The target is the response regulatory domain-containing protein from Alphaproteobacteria: MTVLGQTTESNTAPIATVLIVEDEALVREVTGIEFEEAGFRVVVAGDGTEALAKLAADASIDLLFTDISLPGGIDGWTIALRARALRPTLPVIYATGYSPDAIKLVPGARFYKKPYLPTTIIAAARELIAASGDVARTAAG
The starting binder is a nanobody, its residues numbered sequentially along the chain: QVQLQESGGGLVQPGGSLRLSCAASGSIASMAAMGWYRQPPGKQREWVATIFADGDTYYADSVKGRFAISRDNAKNTVYLQMNDLKPEDTAVYYCNARRDRSVSWGQGTQVTVSS

Predicted structure:
């Protein structure tokens, strides 16, 4: 029995697309699985250069979840600023193992200290997505 | 949605230079970022360079120091100056323009670096 075509094809459509920026491969993989199980489409990046490249090429990214300290000279602060230059209302969640001197949060972002529970991050992601997508400007994408 | 057209590709010897142009059908002043990507033969498309509206530029490690991206808002054109070209730079080069929720892509221009 077919209800509405697209859902039948994939069984479930993703609720949003998240870019996960995390340099530790195991953490990146586990976090990605948790978001996928929660219904997200997941895009990953291991450093800031890769993250910026994917942000610039993929307008379907709806949420940025990024470490602050990353290898290669581009940190999570810069990634978030550039993501917001591309999409000014993009939801952002930061994660870090430390609490530095200056907080450089983009407006409306969430900040979580490691270690965090994946369920806490996913709940925050759902809240931010719900707040940002209520009218769905589909003509923009 | 803006239409993009690349030009300036061609055949060049190793060590040579080319300048690619990406002409837009409308104003690029409102684009948050524009960039260049390339697809080598038999491989996936890969990022080359991005320029943001404020003029900041970012490059793939493989081209840093050899390539320079720039934009001319008055001419609605983005450029990629490619110097010290190498055989591994052989690819179809695509430009793109990024707005809030959309990306526009050009049709590509072939660059072949061969002796």
């Amino acid at each position: 029995m077919t209800v509405l075509g697209q859902t039948t094809e994939s069984n479930t459509a993703p609720i949003a697309t998240v870019l996960i920026v995390e340099d530790e491969a195991l953490v990146r993989e586990v976090t990605g699985i948790e978001f996928e199980e929660a219904g997200f489409r997941v895009v990953v990046a291991g450093d800031g250069t890769e993250a910026l490249a994917k942000l610039a090429a993929d307008a379907s990214i709806d949420l940025l979840f990024t470490d602050i300290s990353l290898p290669g000279g581009i940190d999570g602060w810069t990634i978030a600023l550039r993501a917001r230059a591309l999409r000014p209302t993009l939801p952002v969640i930061y994660a870090t193992g430390y609490s530095p001197d200056a907080i450089k949060l983009v407006p409306g972002a969430r900040f979580y200290k490691k270690p965090y529970l994946p369920t806490t991050i996913i709940a925050a992601a759902r809240e931010l997505i719900a707040a940002s997508g209520d009218v769905a400007r589909t003509a923009a994408g | 949605q803006v239409q993009l057209q690349e030009s300036g590709g061609g055949l060049v010897q190793p060590g040579g230079s080319l300048r690619l142009s990406c002409a837009a059908s409308g104003s690029i002043a409102s684009m948050a970022a524009m960039g260049w990507y390339r697809q080598p033969p038999g491989k996936q498309r890969e990022w080359v360079a991005t320029i943001f509206a404020d003029g900041d530029t970012y490059y793939a490690d493989s081209v840093k120091g050899r390539f320079a991206i720039s934009r001319d808002n008055a001419k609605n054109t983005v450029y990629l100056q490619m110097n010290d070209l190498k055989p591994e730079d052989t690819a179809v080069y695509y430009c793109n323009a990024r707005r809030d929720r959309s990306v526009s892509w050009g049709q590509g221009t072939q660059v072949t670096v061969s002796s």

Domains of this family typically act as switches, controlled by phosphorylation of a conserved aspartate. The site studied here combined a greasy surface with a charged edge. Leu52, Ala53, Leu55, Ala56 and Ala57 lay on one helical stretch of the target and Ala85 and Leu86 on another, with Ala59 and Ile74 in loops. Arg82 and Arg87 supplied positive charge, Asp58 and Asp62 negative charge.

The starting nanobody met this surface with all three of its variable loops (CDRs) and part of its framework. In CDR1, Ala32 packed on the target's Leu86. In CDR2, Phe52 covered Arg82, Ala85 and Leu86, Asp54 and Asp56 formed salt bridges with Arg82, and Tyr58 packed on Leu52, Ile74 and Arg82. In CDR3, the side chain of Arg98 hydrogen-bonded to the backbone of Leu55 and packed on Ala59 and Leu86, while Arg101 sat near the like-charged Arg87. Framework residues Tyr37, Trp47 and Trp105 rested on the alanines, Trp47 also reaching Thr49.

Structures and outcomes alike are computed; no experiment has tested them. Each mutant was compared with the best design so far, called the baseline, which at first was the starting nanobody.

The first mutant carried D100N and S102A, both in CDR3. In this binder, the pair was predicted to reduce binding, so the baseline stayed. Asp100 had lightly touched the target's Leu86, Arg87 and Pro88, and Ser102 had brushed Ala59. Asn100 kept only slight contacts, and Ala102 had no steady one. Losing a negative charge near Arg87 may have hurt, but the two changes were not separated.

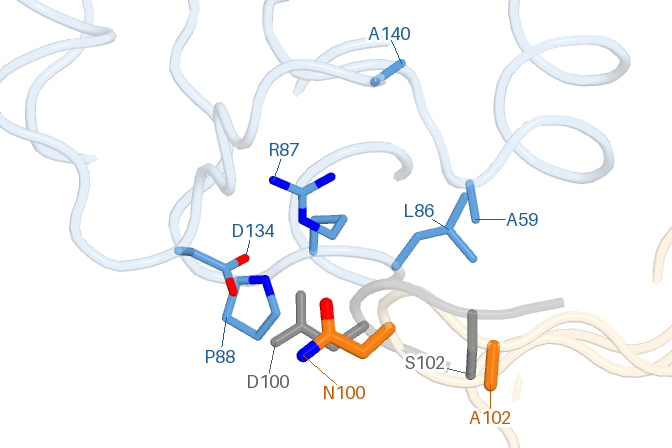
D100N and S102A in CDR3, with the old side chains in gray, the new ones in orange and the target's residues, including Ala59, Leu86, Arg87 and Pro88, in blue. Each close-up shows one of several predicted models, with close polar atoms joined by dashes; the description keeps to bonds found in a majority of the models.

Next came D54N, in CDR2. Predicted binding held about steady, and the baseline was kept. Asp54 had formed a salt bridge with the target's Arg82, whereas the uncharged Asn54 only grazed it. The neighboring Asp56 lost its salt bridge to Arg82 as well, yet the prediction barely moved. A new contact between Asp100 and Arg87 may have compensated.

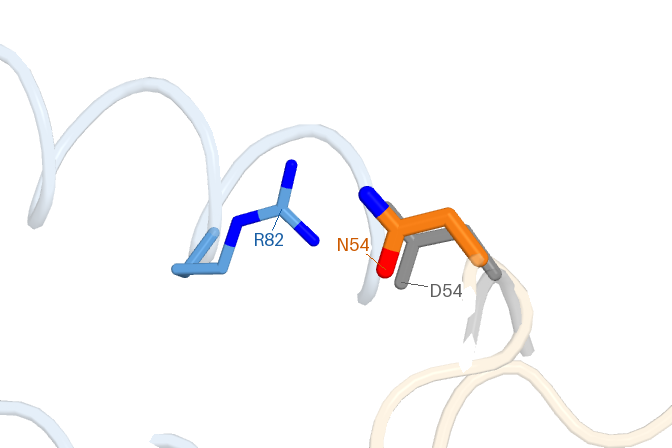
D54N in CDR2, shown beside the target's Arg82.

A33E altered CDR1. Following this change, the complex showed far weaker predicted binding, and the baseline stood. Ala33 had lain lightly against the target's Leu86. The model could not place Glu33 reliably, so its new contacts are unknown. A larger, charged side chain probably suited this greasy spot poorly.

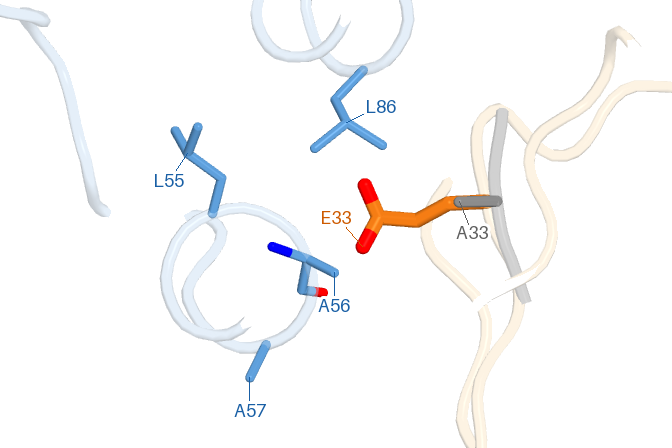
A33E laid onto the earlier design's pose, near the target's Leu55, Ala56, Ala57 and Leu86.

The next mutant joined A32Y in CDR1 to D100I in CDR3. Its interface was predicted to be far worse than the baseline's, and neither change was carried forward. Ala32 had packed on the target's Leu86, and Asp100 had touched Leu86, Arg87 and Pro88. The mutant's binding mode was not predicted with confidence. Tyrosine's bulk and the loss of aspartate's charge are both plausible causes, and this test cannot divide the blame.

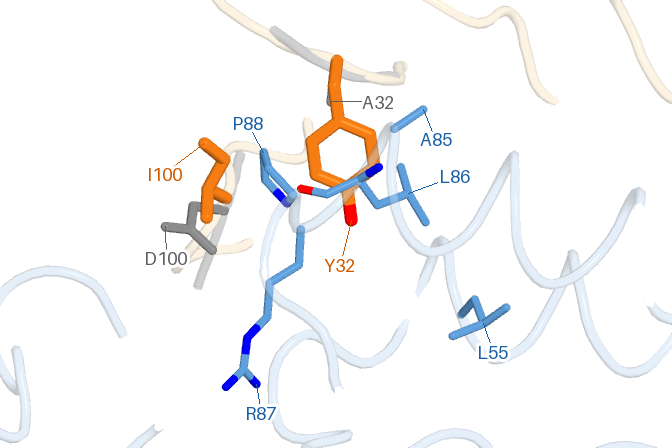
A32Y and D100I laid onto the earlier design's pose, near the target's Ala85, Leu86, Arg87 and Pro88.

R101Q, in CDR3, replaced a positive side chain with a neutral one. With it, predicted binding came out far weaker than the baseline's, which remained in place. Arg101 had sat close to the target's Arg87, where two positive charges should repel, so relief might have been expected. The known contacts do not explain the loss, and the mutant's own were too uncertain to read.

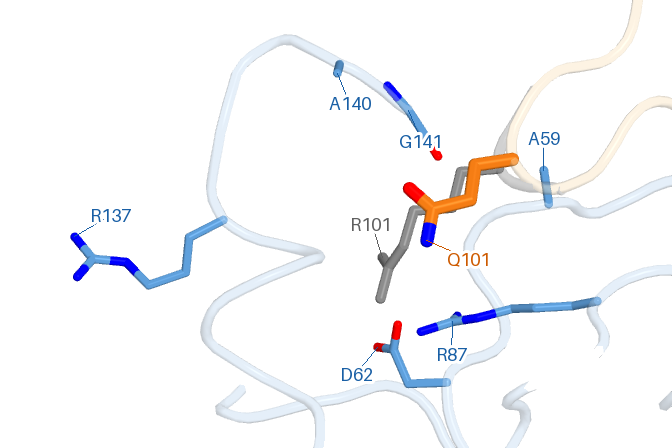
R101Q in CDR3, with the target's Ala59, Asp62 and Arg87 among the residues nearby.

Y58S shortened a CDR2 side chain. The model said that this greatly weakened the interface with the target, so Tyr58 was retained. Its aromatic ring had packed on the target's Leu52, Ile74 and Arg82. Serine is too small to cover the same surface, which probably accounts for the loss, although the mutant's pose was unreliable.

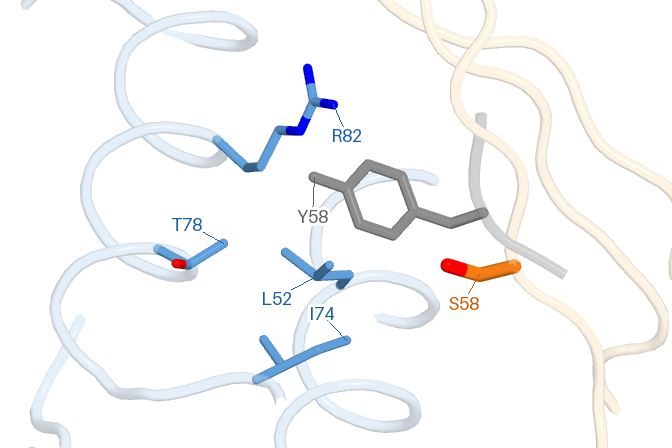
Y58S in CDR2, beside the target's Leu52, Ile74, Thr78 and Arg82.

R101V returned to the CDR3 arginine, this time with a greasy replacement. In this binder, it was predicted to reduce binding severely, and the baseline did not change. Valine, like glutamine, removed the positive charge near the target's Arg87. Both mutants fared far worse, so the arginine seemed to matter in a way its listed contact did not reveal. Val101 itself could not be placed dependably.

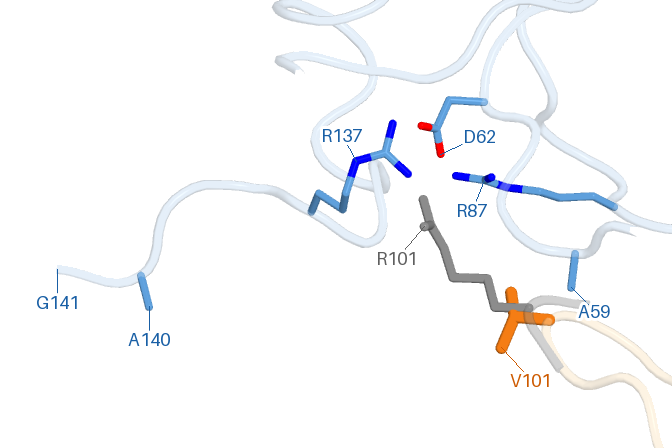
R101V in CDR3, with the target's Ala59, Asp62 and Arg87 among the residues nearby.

Y58G removed the CDR2 side chain altogether. Predicted binding deteriorated badly against the baseline, which was kept. Glycine offered nothing to pack on the target's Leu52, Ile74 and Arg82. Although this pose was also uncertain, the outcome matched that of serine, which supports the inference that a large side chain is needed here.

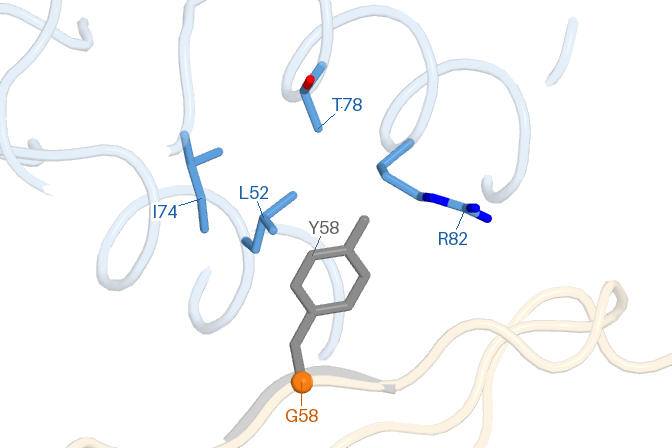
Y58G laid onto the earlier design's pose, beside the target's Leu52, Ile74, Thr78 and Arg82.

I28L exchanged one greasy CDR1 side chain for another of the same size. Following this change, the complex showed improved predicted binding, and the mutant became the new baseline. Neither Ile28 nor Leu28 steadily touched the target, so any benefit was indirect. Elsewhere, Asp100 and Arg101 now packed on the target's Arg87, while Phe52 let go of Ala85. Why residue 28 should cause this is not clear from the contacts.

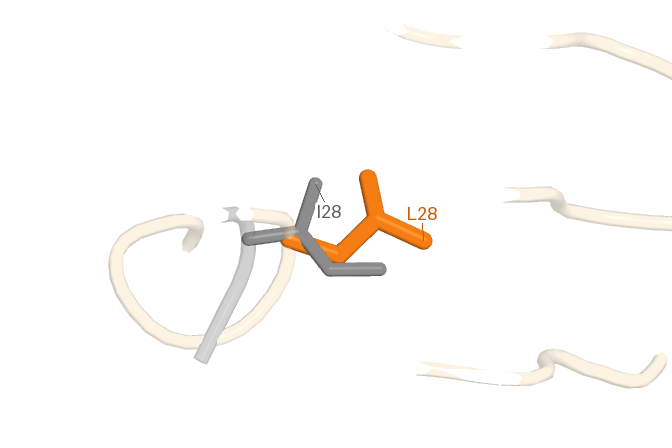
I28L in CDR1, where no target residue lies close enough to be drawn.

F52W in CDR2 was then combined with R99V in CDR3. The mutant's interface was predicted to be worse than the baseline's, so both changes were dropped. Trp52 kept Arg82 and Leu86 of the target and added Leu52 and Ala56. But Ala32 lost its packing on Leu86, Asp100 lost Arg87, and Val99 gave up a faint touch on Leu86. The larger ring's gains may have been offset by these losses, though R99V could also have contributed.

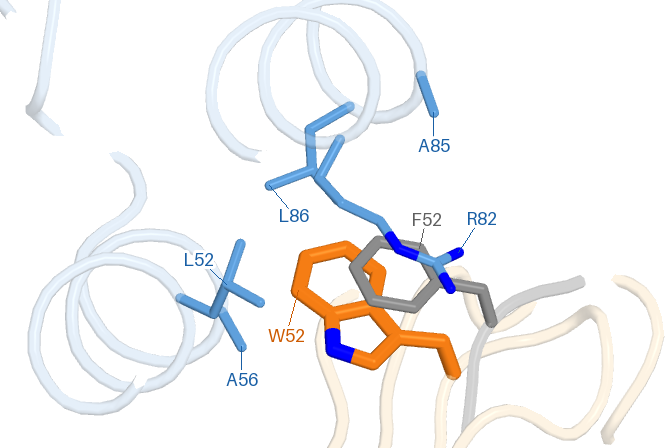
F52W in CDR2, surrounded by the target's Leu52, Ala56, Arg82, Ala85 and Leu86.

F52L in CDR2 came together with R98S in CDR3. With the pair, predicted binding came out far weaker than the baseline's, which stayed. Phe52 had packed on the target's Arg82 and Leu86. The side chain of Arg98 had hydrogen-bonded to the backbone of Leu55 and packed on Ala56, Ala59 and Leu86. Both replacements were smaller, so lost coverage is a likely cause, but the pose was doubtful and the shares of the two changes are unknown.

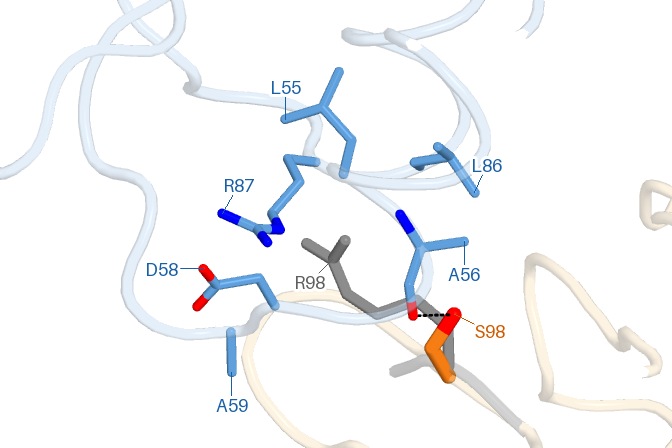
R98S in CDR3, near the target's Leu55, Ala56, Ala59 and Leu86.

R98T and R101Q changed two CDR3 arginines at once. The model said that this pair greatly weakened the interface, and the baseline was retained. Thr98 still packed on the target's Leu86 but lost Leu55, Ala56 and Ala59. Gln101 packed on Arg87 and Pro88. New hydrogen bonds from Tyr37, Tyr58 and Asn96 did not rescue the prediction. Contact was clearly not enough at position 101, though Thr98 may have shared in the loss.

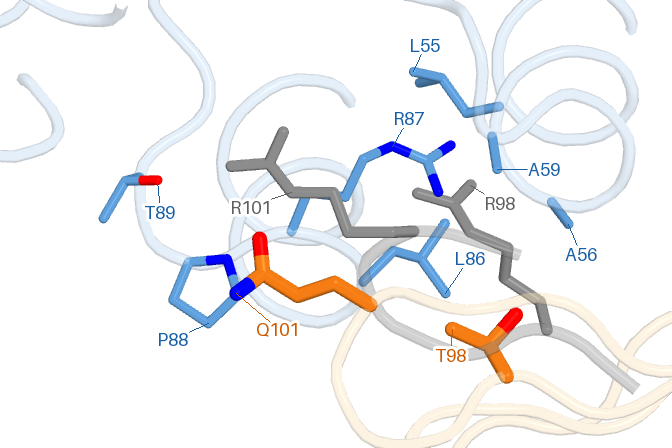
R98T and R101Q in CDR3, near the target's Leu55, Ala56, Leu86, Arg87 and Pro88.

D56E and T57I were neighboring CDR2 changes. In this binder, the pair was predicted to boost binding by a large margin, and it was carried forward as the new baseline. Asp56 had formed a salt bridge with the target's Arg82. Glu56 kept the negative charge and packed on Arg82, without a listed salt bridge. Neither Thr57 nor Ile57 steadily touched the target. The contacts do not explain so large a gain, nor show which change produced it.

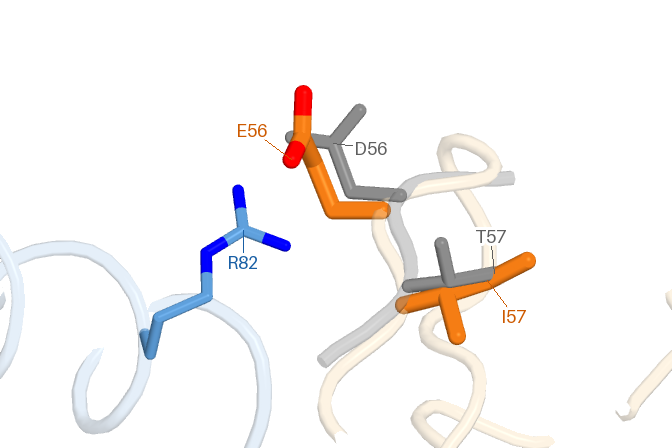
D56E and T57I in CDR2, shown beside the target's Arg82.

F52Y in CDR2 was paired with R98V in CDR3. Predicted binding was about equal to the baseline's, so the baseline stayed. Tyr52 packed on the target's Arg82, Ala85 and Leu86, much as phenylalanine had. Val98 lost the Leu55 hydrogen bond and the Ala59 contact but kept Ala56 and Leu86. Asn96 gained a hydrogen bond to the backbone of Ala56, and Arg101 a salt bridge with Asp62. These gains may have balanced the losses.

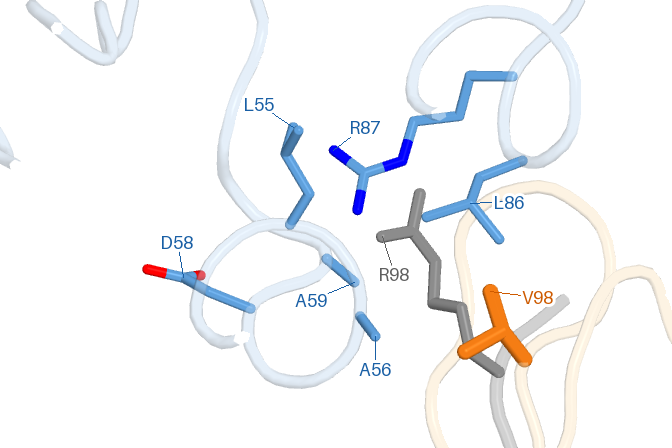
R98V in CDR3, near the target's Leu55, Ala56, Ala59 and Leu86.

R98Y put an aromatic ring at the same CDR3 position, with no other change. Following it, the complex showed improved predicted binding, and the mutant became the new baseline. Tyr98 gave up the Leu55 hydrogen bond but still packed on the target's Ala56, Ala59 and Leu86. Asn96 hydrogen-bonded to the backbone of Ala56, and Val103 packed on Ala57. A broad aromatic side chain probably suited this greasy patch, even though Asp100 lost its packing on Arg87.

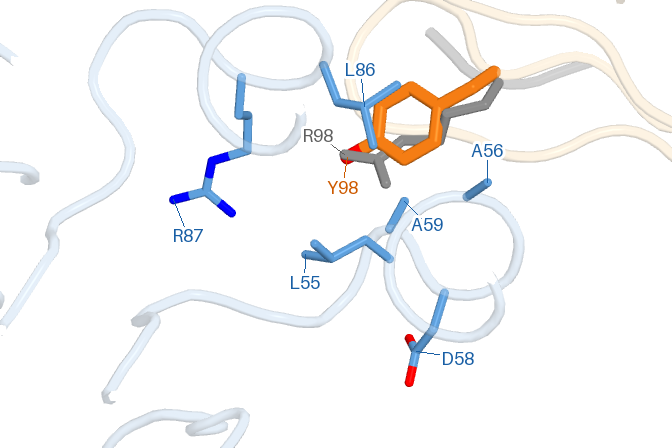
R98Y in CDR3, near the target's Leu55, Ala56, Ala59 and Leu86.

R101Q and S102L were tried together in CDR3. The mutant's interface was predicted to be far worse than the baseline's, and neither change was kept. Arg101 had packed on the target's Arg87 despite the like charges, and Ser102 had lightly touched Ala59. The model gave no dependable placement for the new side chains. The result agreed with the earlier losses at position 101, but leucine's part in it remains unresolved.

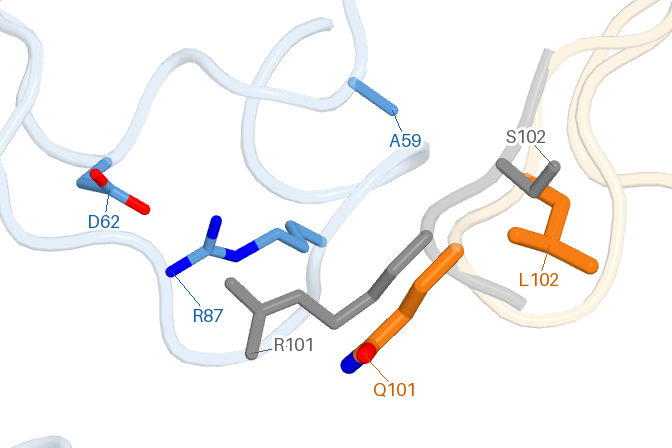
R101Q and S102L laid onto the earlier design's pose, near the target's Ala59, Asp62 and Arg87.

The best design overall was therefore the R98Y mutant, which also carried I28L, D56E and T57I and was predicted to bind far better than the starting nanobody: QVQLQESGGGLVQPGGSLRLSCAASGSLASMAAMGWYRQPPGKQREWVATIFADGEIYYADSVKGRFAISRDNAKNTVYLQMNDLKPEDTAVYYCNAYRDRSVSWGQGTQVTVSS

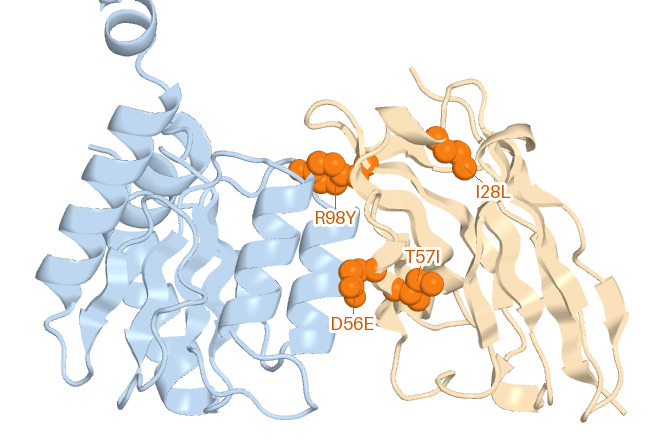
The whole final complex, with the target in pale blue, the nanobody in pale orange and the side chains that differ from the start as orange spheres.

For this target, the predictions favor a nanobody that covers the greasy helical surface while keeping suitable charge at its edge. Position 58 is the clearest case: keep tyrosine over Leu52, Ile74 and Arg82, and avoid serine or glycine. At position 98, tyrosine is favored over arginine for packing on Ala56, Ala59 and Leu86. Serine and threonine appeared only in losing pairs there, so the evidence against them is weaker.

At position 52, an aromatic side chain looks sensible. Phenylalanine served well and tyrosine was tolerated alongside R98V, while tryptophan and leucine appeared only in losing pairs. Small residues suit CDR1 near Leu86: glutamate at position 33 is best avoided, and tyrosine at position 32 is suspect.

Arginine should stay at position 101, even though its nearness to Arg87 does not explain why. Near Arg82, glutamate at position 56 is favored as part of a pair with Ile57, while the charge at position 54 seems dispensable on its own. Finally, I28L and T57I are reminders that a residue without steady target contact can still accompany a predicted gain, so such positions deserve testing too.